The target was a Phage-Barnase-EndoU-ColicinE5/D-RelE like nuclease 2 domain-containing protein from Butyrivibrio, or possibly one domain of it. The site combined helices, loops and strands, and presented a mixture of hydrophobic and charged side chains to a 74-residue minibinder.

Target sequence: MNSYTELSVEKILNEKCVSIGTIPKEIADFIESKKPKLHIDTTSQIAFWDNRIAHTEDHKNDFMSDIMYEDCFKTIPDFIRNPDVISVKKDNSSISFIKRLSQDISVVVRITNKGTYSYRTMYPLMSAQLDKYLQDGTAWEYPKNEAEN

Starting binder: MSRRRRREKRRVRRLFRRAKRLFRAMRAAGEGGPAYRALSALFQEAEAEFERAYRAFFNEYEDDDDEDFDDYYQ

Computed backbone of the complex, before any changes:
């Protein structure tokens, strides 16, 4: 399975499945500090299967523009490496990697599969949703991006 | 009450979907015209109404799951 830091629909369709990398150790450590019962395998590749393209495109019209959608799509691997906010589903089945752009954009990864994690979708959050996650303690600002400060 | 909670949650979900539809319509109209401006105003009102209802619902039913508001397709 080939790994990419910039995605294209063509590559995913041609290869059926591509890797968008692994969850970095520092991010896994941060999540586990917030969710001690959750254990993240930092050796697990995150698979983007071709059938997730249509699921992602179902959200395209929720982005402010097609250009914003395409720019976010290309950089899905970077959401996982450089999130602004991280959210974990209450049942620990998925992690959302969120960037605070002109919209709050979430990339969702399912982590219940052994050996390989999977990309699920990308979509904009409404402000009240993100506010609730932060208030409930199911999302957290990610504090240490030294390259960006 | 289980029936009241379900009814209130359905209303919040309807408000969520309405705001999404207005956003999509506003985007389809394209910036710079009276249709865009009118839809933008309707979207802002719909978004504010959703936000009030969403916050009120989860303040009353703190343990409820918001998965029904996600646009994820299984």
């Amino acid at each position: 399975m080939n790994s990419y830091t910039e995605l294209s629909v063509e590559k995913i369709l041609n290869e059926k499945c591509v890797s968008i990398g692994t969850i970095p150790k520092e991010i896994a450590d941060f999540i586990e500090s917030k969710k001690p019962k959750l254990h993240i395998d930092t050796t697990s590749q995150i698979a983007f299967w071709d059938n997730r393209i249509a699921h992602t495109e179902d959200h395209k019209n929720d982005f402010m523009s097609d250009i914003m959608y395409e720019d976010c799509f290309k950089t899905i691997p970077d959401f996982i490496r450089n999130p602004d906010v991280i959210s974990v589903k209450k049942d620990n089945s998925s992690i959302s990697f969120i960037k605070r752009l002109s919209q709050d954009i979430s990339v969702v990864v399912r982590i219940t599969n052994k050996g390989t994690y999977s990309y699920r979708t990308m979509y904009p959050l409404m402000s009240a949703q993100l506010d609730k996650y932060l208030q409930d303690g199911t999302a957290w600002e990610y504090p240490k991006n030294e390259a960006e400060n | 009450m289980s029936r009241r909670r379900r009814r209130e949650k359905r209303r919040v979900r309807r408000l969520f979907r309405r705001a999404k539809r207005l956003f999509r319509a506003m985007r389809a109209a394209g910036e710079g015209g009276p249709a865009y401006r009118a839809l933008s105003a309707l979207f802002q009102e719909a978004e504010a109404e959703f936000e009030r209802a969403y916050r009120a619902f989860f303040n009353e039913y703190e343990d409820d799951d918001d998965e029904d508001f996600d646009d994820y397709y299984q």

In the starting model, binder helix 1 lay against target K60 to D66 and M126, helix 2 faced target M126 to K132, and an acidic tail reached target residues including K89, Y123 and Y133. All structures and binding effects described here were computed from modelled complexes, and none was measured.

## Step 1: F69N

Binder F69, in the tail, only grazed target Q129. Predicted affinity following F69N turned out lower, and F69 was retained. The asparagine found no steady partner, the pose shifted, and binder D66 lost its hydrogen bond to target Y133. The ring may have helped position the tail despite making little direct contact.

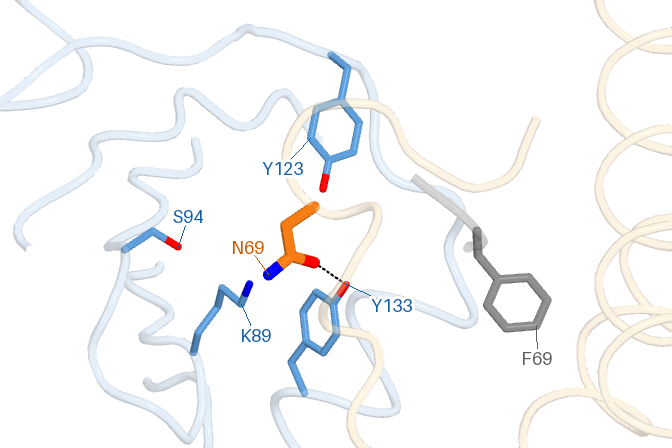
F69N near target K89, Y123 and Y133, with the old binder overlaid on the new pose (old side chain gray, new orange, target residues blue). Dashes in these pictures mark polar contacts in a single prediction; the text counts only contacts that most of the models share.

## Step 2: E51W

Binder E51, in helix 2, rested against target A128. All told, the E51W variant was predicted to bind far more weakly, and it was discarded. It could not be placed reliably on the target, possibly because the bulky indole did not fit where the two helices met.

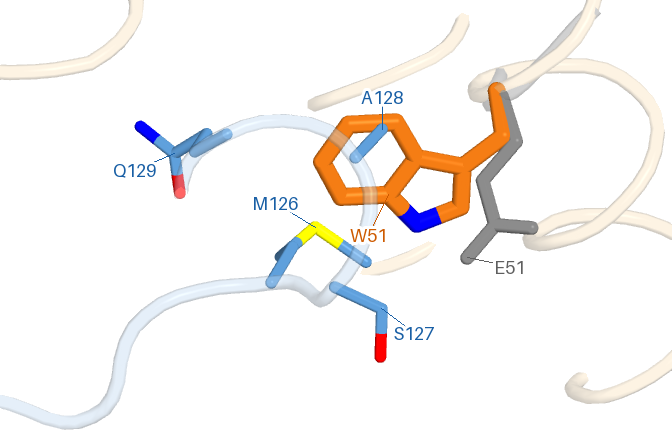
E51W overlaid on the earlier pose, beside target M126 to Q129.

## Step 3: R27Y

Binder R27, in helix 1, hydrogen-bonded to the backbone of target K60 and F63 and formed a salt bridge with target D66. The predicted consequence of R27Y was much worse binding, so arginine stayed. No dependable pose emerged. A rigid, neutral ring probably could not reproduce the polar contacts that arginine made in this pose.

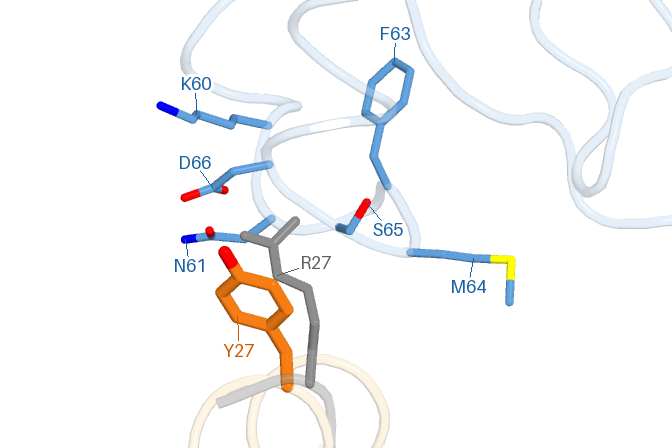
R27Y overlaid on the earlier pose, near target K60, F63 and D66.

## Step 4: D70N+D71E

In the binder's tail, D70 brushed target Y123, Q129 and Y133, while D71 contacted target H59 and sat near the like charge of target D62. With D70N+D71E on the binder, predicted binding went up, and the variant became the best design so far.

N70 settled against target Y123, E71 had no steady contact, and binder D66 gained a hydrogen bond to target Q129. Better packing or reduced charge repulsion could have contributed, but neither change was tested alone.

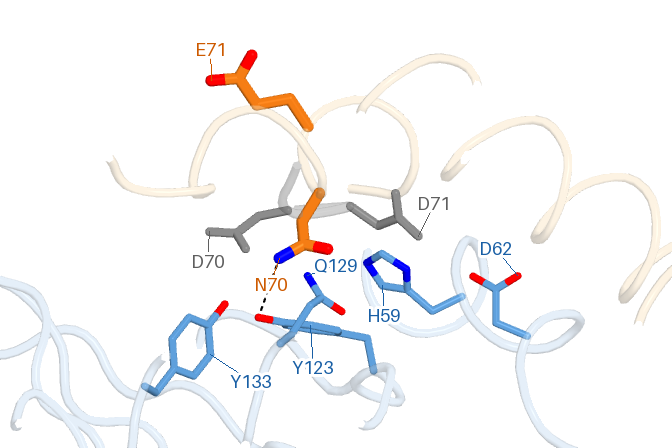
D70N+D71E with target H59, D62, Y123, Q129 and Y133.

## Step 5: Y54D

Binder Y54, in helix 2, lay across target A128, Q129 and K132. Under Y54D, the predicted interaction was strongly disfavoured, and the change was dropped. The variant had no reliable placement. Although aspartate could in principle pair with lysine, it probably could not replace the ring's broad packing surface.

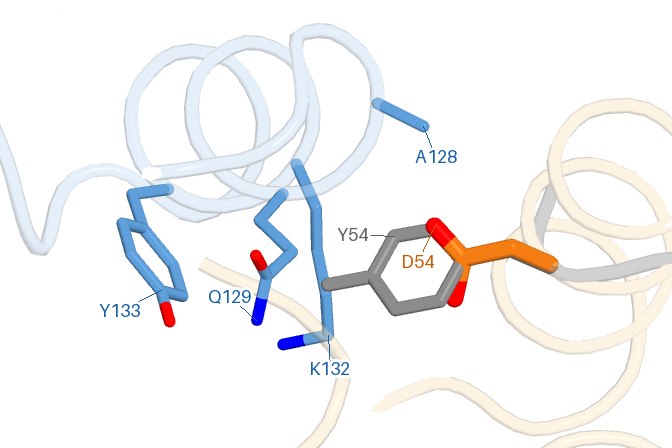
Y54D overlaid on the earlier pose, near target A128, Q129 and K132.

## Step 6: F58L

Binder F58, a turn further along helix 2, leaned on target K132. The F58L change seemed to hurt predicted binding badly and was not kept. Leucine still touched K132, but binder Y54 lost target A128 and Q129, and binder R55 lost its salt bridge to target D131. The larger ring may have kept this stretch of helix seated.

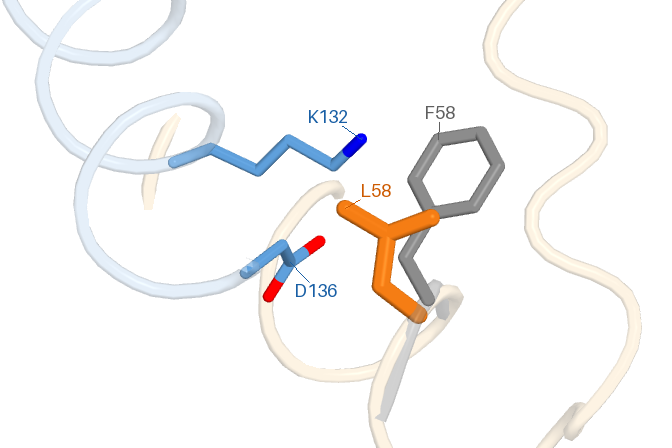
F58L near target K132 and D136, with the old binder overlaid on the new pose.

## Step 7: K20M

Binder K20, in helix 1, lay against target D62 and M126. Computed affinity following K20M turned out much higher, and the change was carried forward.

Methionine kept both partners and added target P124. The pose shifted, bringing binder F16 to target D62, binder A19 to target M126 and binder F23 to target Q103, while binder R24 gave up its salt bridge to target D62. A flexible, uncharged side chain probably suited the hydrophobic proline and methionine surface better than lysine, whose charge is costly to bury.

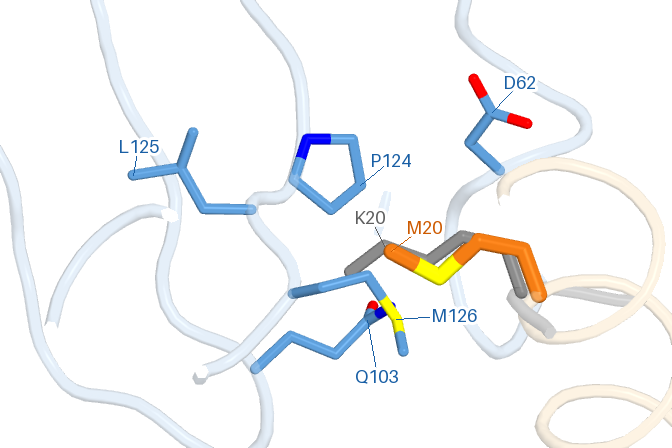
K20M near target D62, P124 and M126, with the old binder overlaid on the new pose.

## Step 8: R27I

In the shifted pose, binder R27 touched only target M64. Overall, the R27I variant was predicted to bind about as well as the best design so far, and it was not adopted. Isoleucine kept the M64 contact, and binder Y73 gained target D58 and H59. With its earlier polar contacts gone, arginine apparently supplied packing that an aliphatic residue could match.

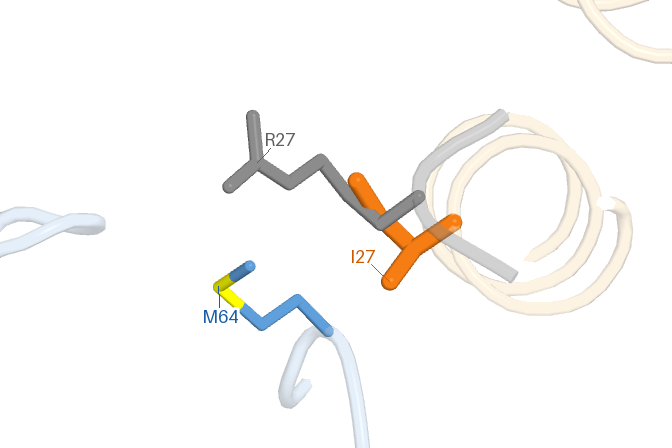
R27I beside target M64.

## Step 9: E67K

Binder E67, in the tail, hydrogen-bonded to target S87 and rested on target K89 and Y133. As a consequence of E67K, predicted binding improved, and the change was kept.

Lysine touched all three residues and formed a hydrogen bond with target T138, while its backbone bonded to target Y123. Binder E62 also gained a backbone hydrogen bond to target K90. Lysine's longer reach, and perhaps less repulsion within the acidic tail, may have helped this segment settle.

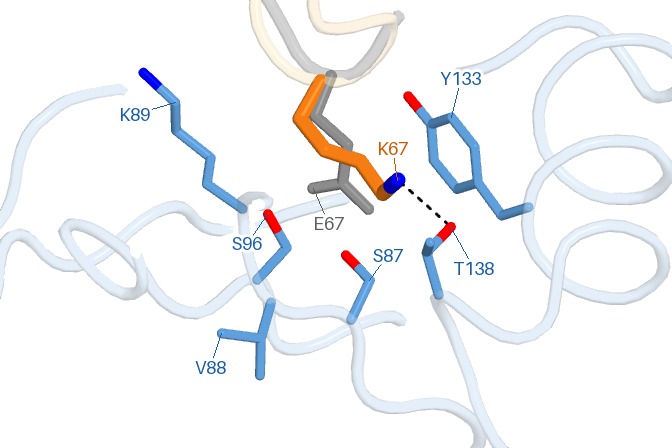
E67K among target S87, K89, Y133 and T138.

## Step 10: F16L

Binder F16, in helix 1, contacted target D62 and M126. With F16L on the binder, predicted binding fell sharply relative to the best design so far, and F16 remained. Modelling gave no trustworthy complex, suggesting that hydrophobicity alone was insufficient here and that the ring's size or flat shape mattered.

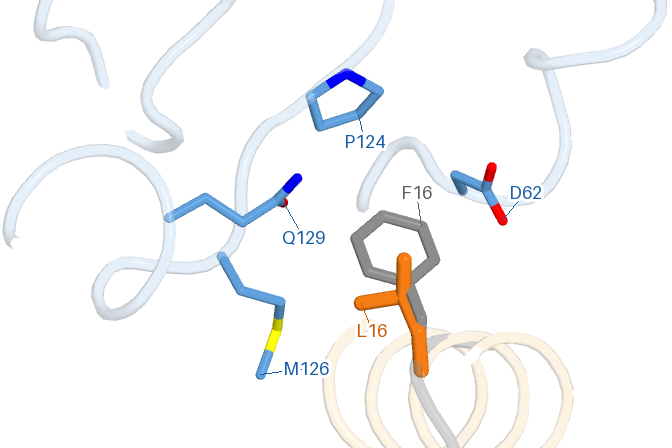
F16L overlaid on the earlier pose, near target D62, P124 and M126.

## Step 11: R55N

Binder R55, in helix 2, by now hydrogen-bonded to target Q135. Under R55N, the modelled interaction was heavily disfavoured, and the variant was rejected. Its placement was uncertain. Asparagine can also donate hydrogen bonds, but it was probably too short to span the same gap.

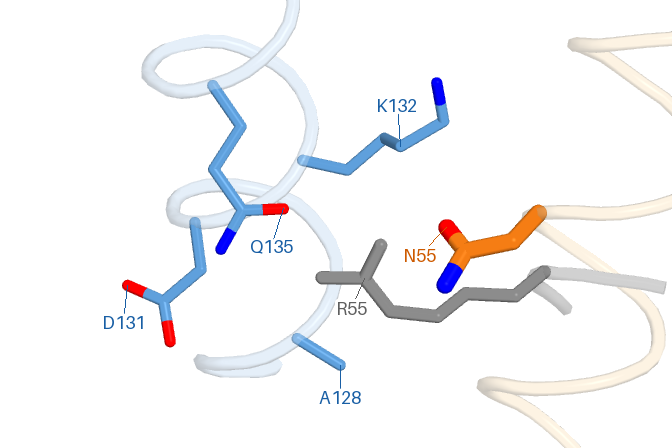
R55N near target D131, K132 and Q135.

## Step 12: E47N

Binder E47, in helix 2, lay against target M126 and hydrogen-bonded to target S127. The E47N change appeared to hurt predicted binding severely and was discarded. Asparagine lost the bond and only skimmed M126, while binder F16, A19 and R24 also lost contacts. Glutamate's length probably let it pack and bond at once, steadying the wider interface.

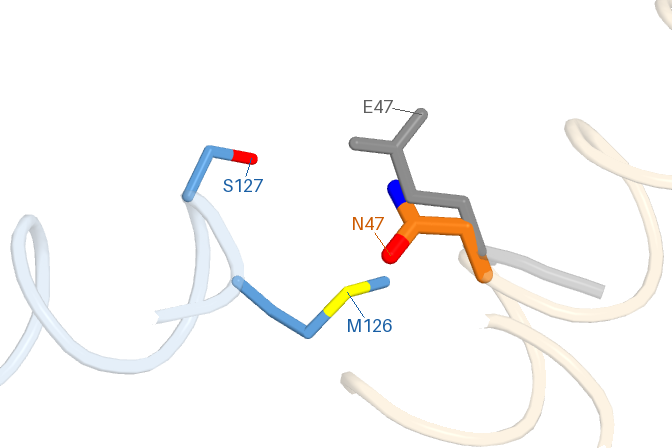
E47N beside target M126 and S127.

## Step 13: R27M

Binder R27 still rested on target M64. Predicted affinity following R27M was essentially unchanged, and arginine was retained. Methionine preserved the contact, and binder R24 gained a hydrogen bond to the backbone of target K60. As with isoleucine, the result suggested that this pose needed no charge at position 27.

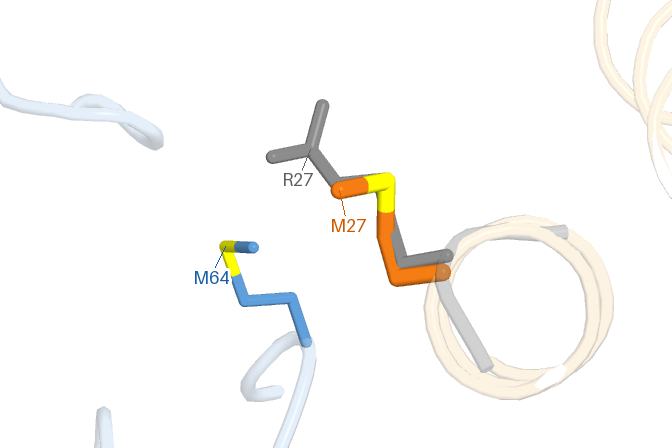
R27M beside target M64.

## Step 14: Y54L+K67D

Binder Y54 touched target Q129 and K132, while binder K67 engaged target S87, K89, Y123, Y133 and T138. All told, the Y54L+K67D variant was expected to bind far more weakly, and neither change was kept. No credible pose was found. Loss of the ring, a short acid replacing lysine in an already acidic tail, or both could have been responsible.

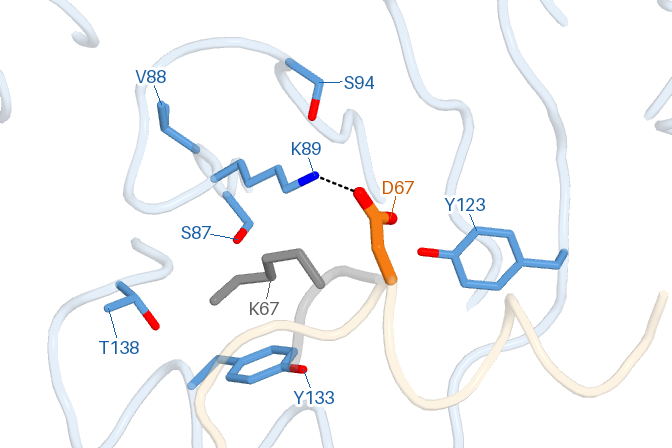
K67D among target S87, K89, Y123, Y133 and T138.

## Step 15: E62D+E71R

In the binder's tail, the E62 backbone bonded to target K90, and E71 now touched target T121. The predicted consequence of E62D+E71R was a large loss of binding, and the pair was dropped. The complex could not be modelled with confidence. The modest earlier contacts did not explain so large a loss or single out either change.

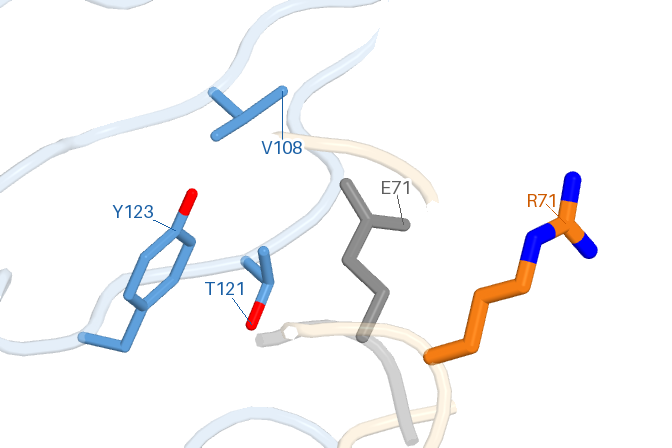
E71R near target V108, T121 and Y123.

## Step 16: M20Y+D66H

Binder M20 sat against target D62, P124 and M126. Binder D66 formed a salt bridge with target K132, touched target Y133 and lay near the like charge of target D136. With M20Y+D66H on the binder, predicted binding went far down, and the best design so far stood. No reliable pose resulted. Tyrosine may have crowded the patch, or histidine may have forfeited the salt bridge, but the effects could not be separated.

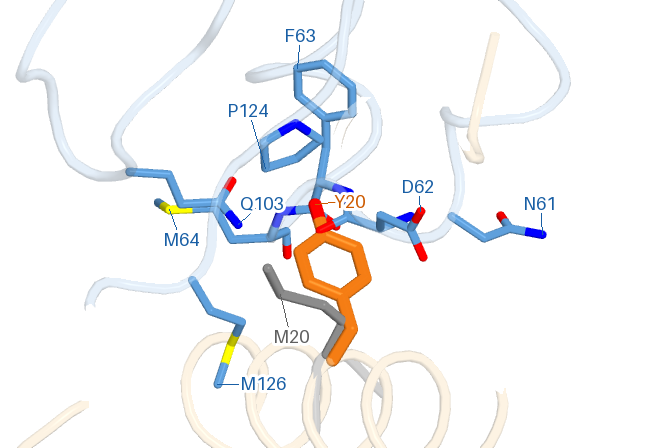
M20Y overlaid on the earlier pose, near target D62, P124 and M126.

## Step 17: M20N

Binder M20, still contacting target D62, P124 and M126, was next changed alone. Under M20N, the predicted interaction was strongly disfavoured, and methionine stayed. Asparagine hydrogen-bonded to target D62 but no longer reached P124 or M126, and binder F16 and R24 lost contacts. The new polar bond apparently did not compensate for the missing hydrophobic packing.

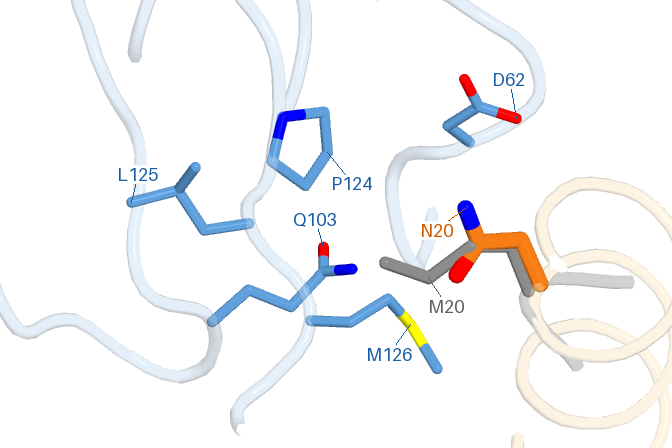
M20N near target D62, P124 and M126.

## The resulting design and the target's preferences

The best design overall carried K20M+E67K+D70N+D71E. It was predicted to bind far better than the starting binder, with a confidently modelled interface.

Final binder: MSRRRRREKRRVRRLFRRAMRLFRAMRAAGEGGPAYRALSALFQEAEAEFERAYRAFFNEYEDDDDKDFNEYYQ

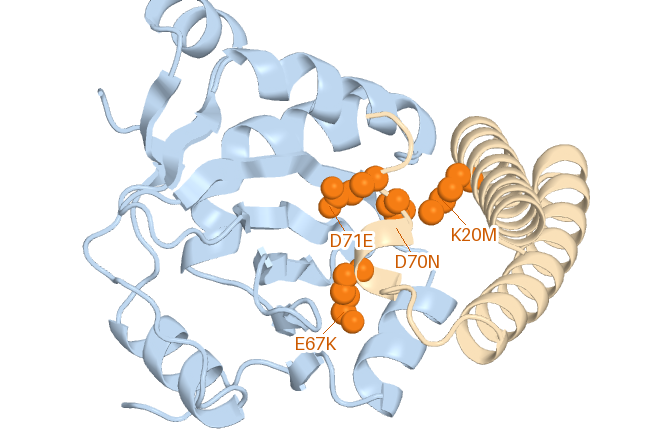
The final complex, with the target pale blue, the binder pale orange and side chains differing from the start as orange spheres.

The predictions favoured hydrophobic cover for target P124 and M126, supplied by binder F16, A19, M20 and F50. Position 16 did better with phenylalanine than leucine, and position 20 with methionine than lysine or asparagine, while A19 and F50 went untested. Along binder helix 2, they favoured aromatic rings at 54 and 58 against target K132, and long polar side chains at 47 and 55 reaching target S127 and Q135. In the tail, they favoured lysine at 67, phenylalanine at 69, and N70 with E71 as a pair.

Binder position 27 accepted arginine, isoleucine or methionine once it faced target M64, although tyrosine fared badly in the starting pose. The predictions argued against tryptophan at binder position 51 and, most consistently, against shortening the side chains that carried the helical interface, even when the replacement was chemically similar.